# Side-chain swaps in a minibinder against a Methylobacteriaceae protein

The target is the anaerobic typically selenocysteine-containing protein from Methylobacteriaceae, or possibly one domain of it.

Target sequence: MPRRSTRLRIPAVLLAAVTGLALPAAAQAQGQGKPLPPPASDAMPSIELTVEMRDGHPVCLPMELRLPADTNVALNVVSRADQPVTITMPGQFENGRVLHADGDLVHVASEKGYTVKREGRGQLRLRTVSAGEKSFACTGANSRSNPSEGKVILTPPAG

Starting binder sequence: SMSEEELKENLRDAVEDHVGNYDNLYKYLKIFIGDMIGDDDKLLDVAEKFLEEYADKVPEDQRRSYRRILRKIKRFIRRLKRRNRRR

All structures here are computed, and every effect on binding is a prediction drawn from them rather than a measurement.

## N10->K/D35->N

In the model, mutant N10->K/D35->N behaves as a severely compromised binder. In the parent sequence, N10 on helix 1 hydrogen-bonds to target R144. Binder D35, on helix 2, packs against target P84 and R118, and holds R118 through a salt bridge and hydrogen bonds involving each partner's backbone. The mutant cannot be placed reliably. Lysine may be repelled by R144, and asparagine gives up the charge facing R118, but their effects cannot be separated.

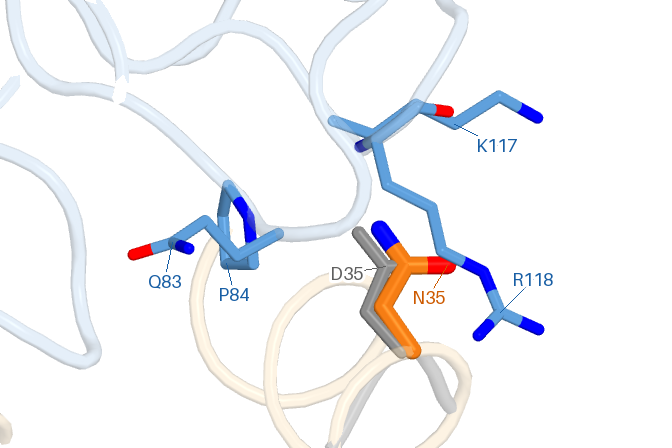
D35->N overlaid on the parent pose near target Q83, P84, K117 and R118, with the old side chain gray, the new one orange and target residues blue. The close-ups each come from a single predicted structure, whose polar contacts are dashed; a bond that most other predictions lack is treated as absent in the text.

## D13->E/K27->I

The predicted consequence of D13->E/K27->I is greatly weakened binding. Binder D13, on helix 1, forms a salt bridge with target R144, while binder K27, on helix 2, rests against target V106. Glutamate keeps the charge but lengthens the reach, and isoleucine replaces a flexible chain with a branched one. No dependable complex emerges, and either swap could be responsible.

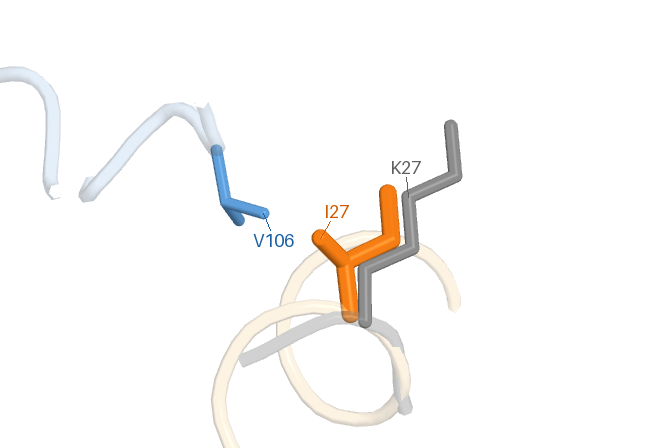
K27->I overlaid on the parent pose beside target V106.

## I31->E

I31->E is expected to weaken binding sharply. Binder I31, on helix 2, sits against target P84, V106 and K117. Glutamate could in principle pair with the lysine, yet the mutant finds no convincing placement. The likely cost is burying a charge against the nonpolar proline and valine.

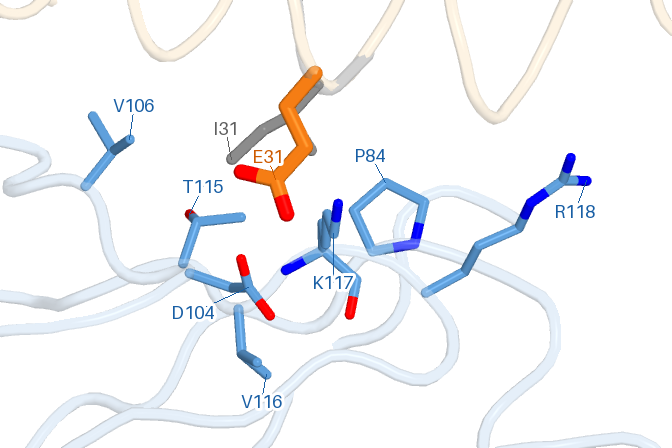
I31->E overlaid on the parent pose among target P84, V106 and K117.

## H18->V/D35->T

Mutant H18->V/D35->T is modeled as a much poorer binder. Binder H18, on helix 1, only grazes target H107 and V108, whereas binder D35 is closely engaged with target R118. The mutant's pose is uncertain. Losing the aspartate is a plausible cause, although both incoming residues are β-branched and may also unsettle their helices.

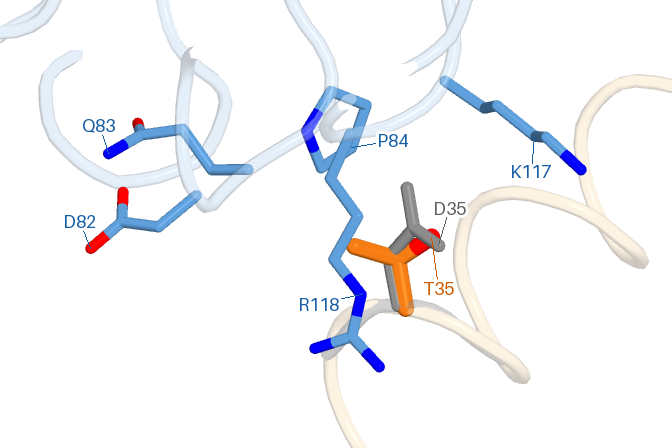
D35->T overlaid on the parent pose near target Q83, P84, K117 and R118.

## D13->P/D17->T

The computed consequence of D13->P/D17->T is weakened binding. Binder D17, on helix 1, packs against and hydrogen-bonds to target S110, despite lying near the like-charged target E111. Threonine would relieve that repulsion but may not reproduce the hydrogen bond, while proline at binder position 13 probably distorts the helix. Without a trustworthy pose, neither explanation can be singled out.

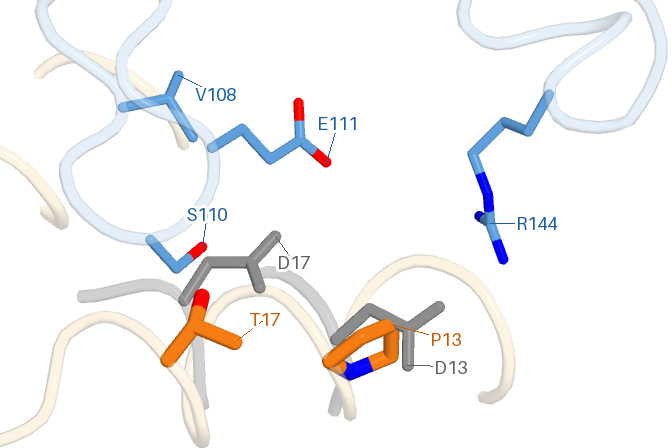
D13->P/D17->T overlaid on the parent pose near target V108, S110, E111 and R144.

## D35->L

D35->L is expected to weaken binding drastically. Leucine is roughly the shape of aspartate and might still cover target P84, but its side chain offers target R118 neither charge nor hydrogen bonding. The model no longer settles on a complex. As a lone swap, this suggests that position 35 needs more than nonpolar packing.

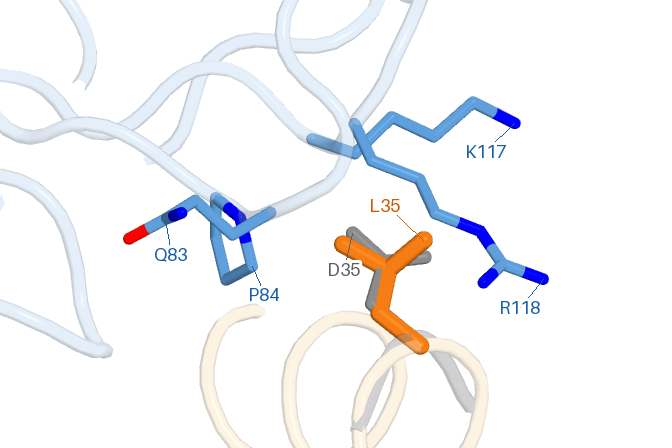
D35->L overlaid on the parent pose near target P84, K117 and R118.

## Y28->I/I31->V

Mutant Y28->I/I31->V behaves computationally as a compromised binder. On helix 2 of the parent, Y28 lies against target T115, and I31 covers the patch around target V106. Both swaps remain hydrophobic but shrink the side chain, and the binding geometry becomes doubtful. Together they may leave this face underpacked.

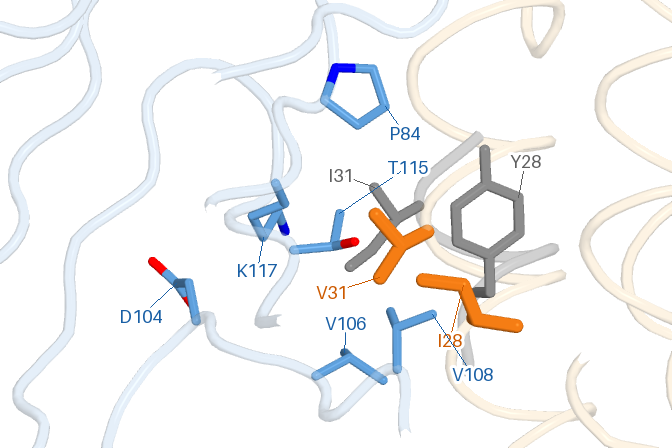
Y28->I/I31->V near target P84, V106, V108, T115 and K117.

## F32->I/D35->Y

The predicted consequence of F32->I/D35->Y is a large loss of binding. Binder F32, on helix 2, makes only glancing contact with target A141. Tyrosine at binder position 35 puts a bulky ring where a short carboxylate meets target R118. No reliable pose results, in keeping with the other D35 swaps, though F32->I may contribute.

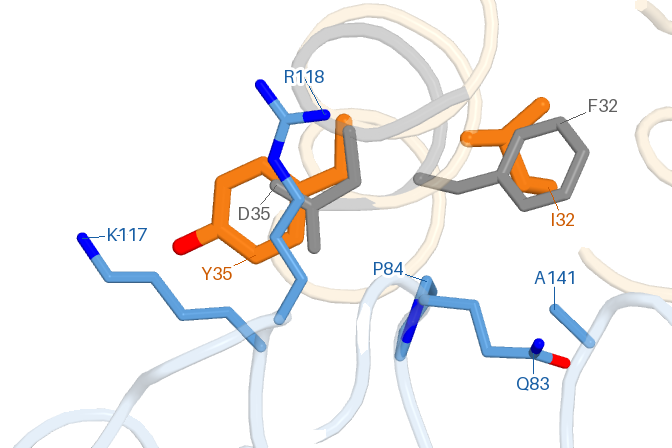
F32->I/D35->Y overlaid on the parent pose near target P84, R118 and A141.

## D17->F

D17->F is expected to weaken binding. Phenylalanine removes the like-charge pairing with target E111, but it also cannot hydrogen-bond to target S110, and the mutant is not docked with confidence. This polar spot on the target seems to suit a small hydrogen-bonding partner better than a large hydrophobe.

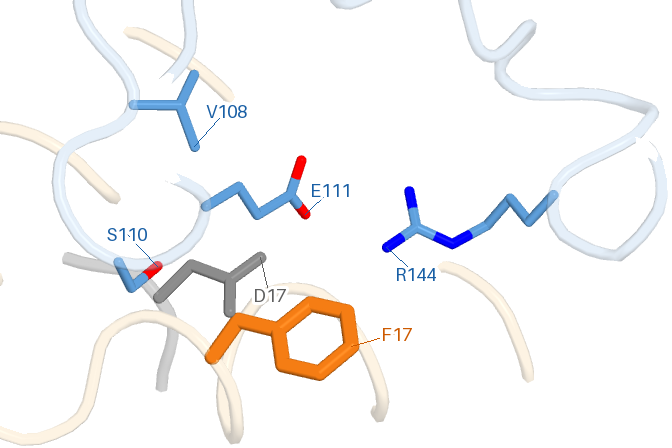
D17->F near target V108, S110, E111 and R144.

## G34->D

In the model, mutant G34->D behaves as a binder roughly equivalent to the parent sequence. Binder G34, on helix 2, just brushes target R118. The aspartate forms no persistent contact with the target, so an acid merely near the arginine appears to add nothing. The starting sequence remains the parent.

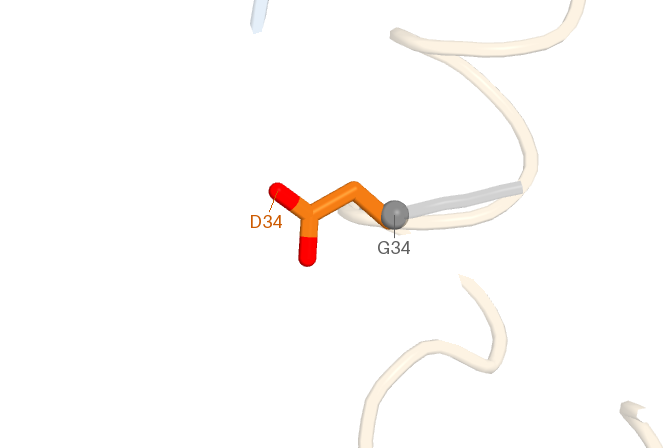
G34->D, with no target residue close enough to be drawn.

## D13->W

The computed consequence of D13->W is strengthened binding. Tryptophan trades the salt bridge to target R144 for packing against target E111 and R144. Its broad ring can cover the aliphatic parts of these long side chains, which may be worth more than an exposed ion pair. Binder D35 also loses its salt bridge to target R118, so that charge pairing is apparently dispensable. This mutant becomes the parent sequence.

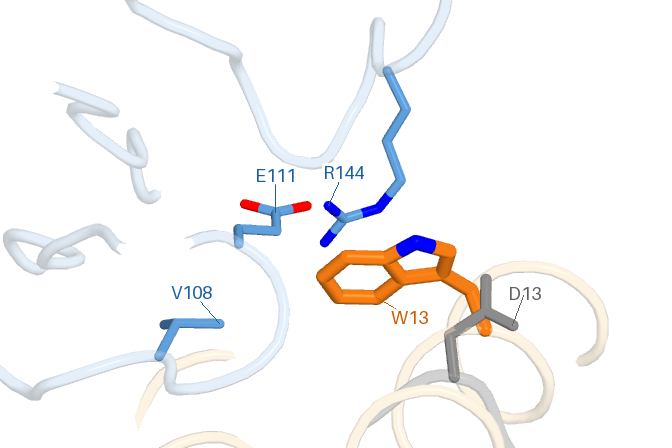
D13->W near target V108, E111 and R144.

## N10->H

N10->H is expected to leave binding about as it is. Histidine packs against target R144, where asparagine forms a hydrogen bond. Elsewhere, binder D17 gains a hydrogen bond to the backbone of target S110, binder Y28 reaches target V108, and binder D35 recovers its salt bridge to target R118. These added contacts do not explain the unchanged outcome. The swap is not kept.

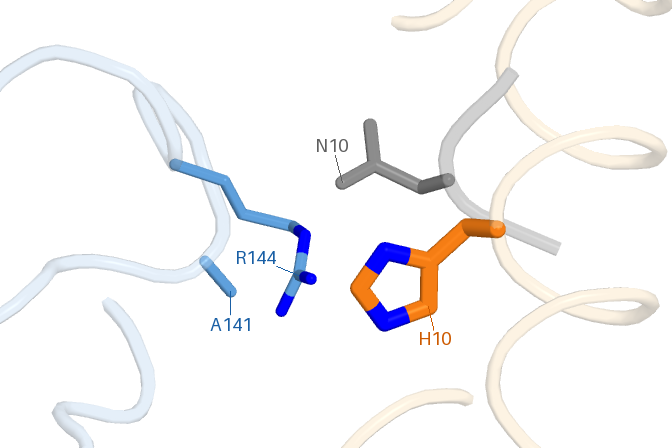
N10->H near target A141 and R144.

## E16->K/H18->F

Mutant E16->K/H18->F is modeled as a greatly improved binder. Binder position 16, on helix 1, has no stable target contact with either residue. H18 only skims target V108, A109 and S110, whereas F18 packs against V108, a good nonpolar match for the ring.

The pose shifts, bringing binder N24 onto target V106 and binder Y28 onto target V106 and V108. Packing is lost between binder W13 and target R144, binder Y28 and target T115, and binder F32 and target A141. Better coverage of the valine-bearing strand may explain the gain, but neither swap is tested alone, and K16 could act through overall charge or helix stability. Both swaps join D13->W in the parent sequence.

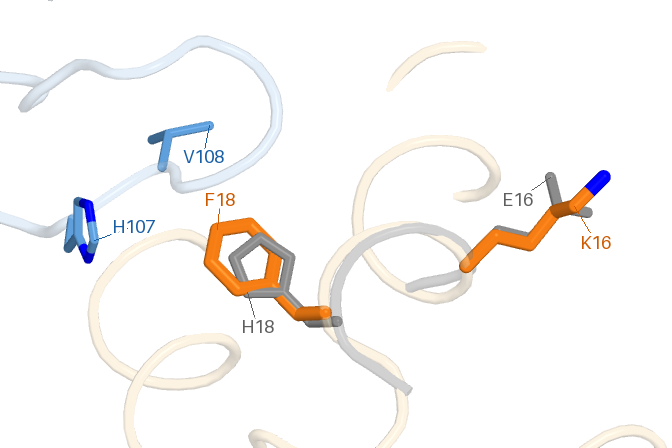
E16->K/H18->F near target H107 and V108, with the old binder overlaid on the new pose.

## E6->K

The predicted consequence of E6->K is weakened binding. Binder E6, on helix 1, has no lasting target contact, and the lysine merely grazes target N142. The pose moves, with binder Y28 packing on target T115 and hydrogen-bonding to target R144, and binder M36 meeting target Q83. The contacts give no clear reason for the decline, and E6 is retained.

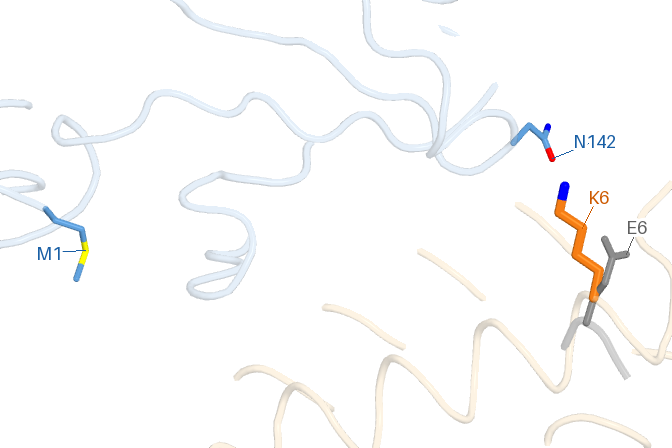
E6->K near target M1 and N142.

## N10->T/I31->E

N10->T/I31->E is expected to weaken binding severely. Binder N10 now lies at the fringe, lightly touching target M1 and R144, while binder I31 still packs against target P84, V106 and K117. No credible pose is found. Because I31->E alone is similarly damaging in the starting sequence, the glutamate is the likelier cause.

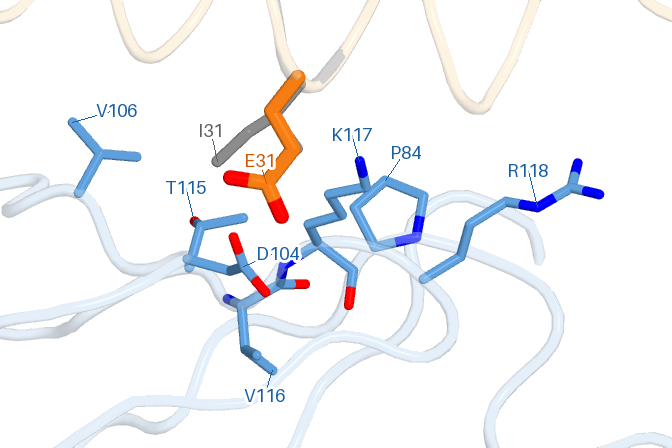
I31->E overlaid on the parent pose among target P84, V106 and K117.

## I31->Y

Mutant I31->Y behaves in the model as a far weaker binder. Tyrosine keeps contact with target V106 and K117 but packs on target D104 instead of P84, and the pose shifts. Binder W13 regains target R144, binder K27 hydrogen-bonds to the backbone of target L105, and binder Y28 trades target V108 for T115. Binder M36 leaves target A141. The ring appears too large for the isoleucine's site, displacing packing that the new contacts do not make up for. The parent sequence stands.

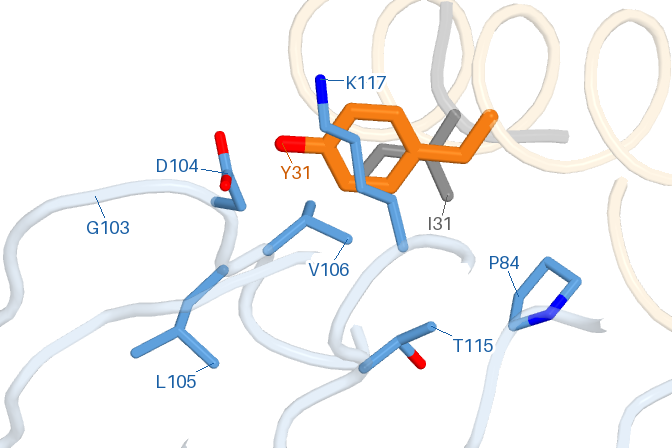
I31->Y near target P84, D104, L105, V106 and K117.

## The best sequence and what the target favors

The best design is D13->W/E16->K/H18->F, with a confidently modeled interface and much stronger predicted binding than the starting binder.

Final binder sequence: SMSEEELKENLRWAVKDFVGNYDNLYKYLKIFIGDMIGDDDKLLDVAEKFLEEYADKVPEDQRRSYRRILRKIKRFIRRLKRRNRRR

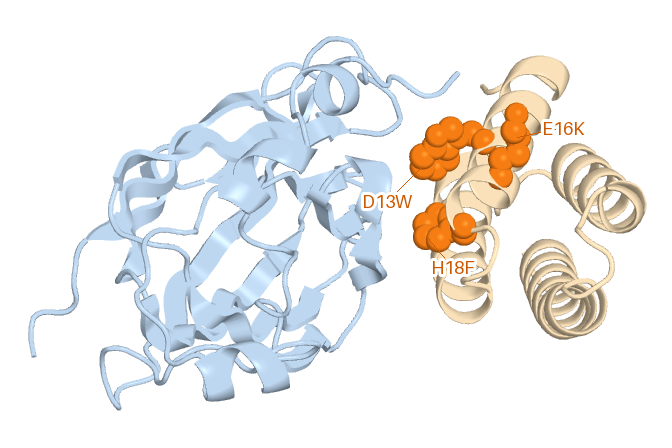
The final complex, with the target pale blue, the binder pale orange and side chains that differ from the start as orange spheres.

The predictions favor nonpolar coverage of the target strand bearing V106 and V108. Aromatic binder residues surround V108: W13, which also packs on target P2, together with F18 and Y28. Binder N24, K27, Y28 and I31 cover V106. Position 31, which also meets target P84 and K117, appears to need a medium-sized aliphatic side chain such as isoleucine, and binder M36 extends the packing over target P84 and A141.

Short, hydrogen-bonding side chains are favored at the polar sites, with binder D17 facing target S110 and binder D35 facing target R118. The salt bridges of the starting design seem less important than packing and hydrogen bonds.

The predictions argue against a charge or a bulky ring at binder position 31, hydrophobes at 17 or 35, and lysine at 6. Proline in helix 1 and shrinking positions 28 and 31 together also look unfavorable, though that evidence comes only from paired swaps.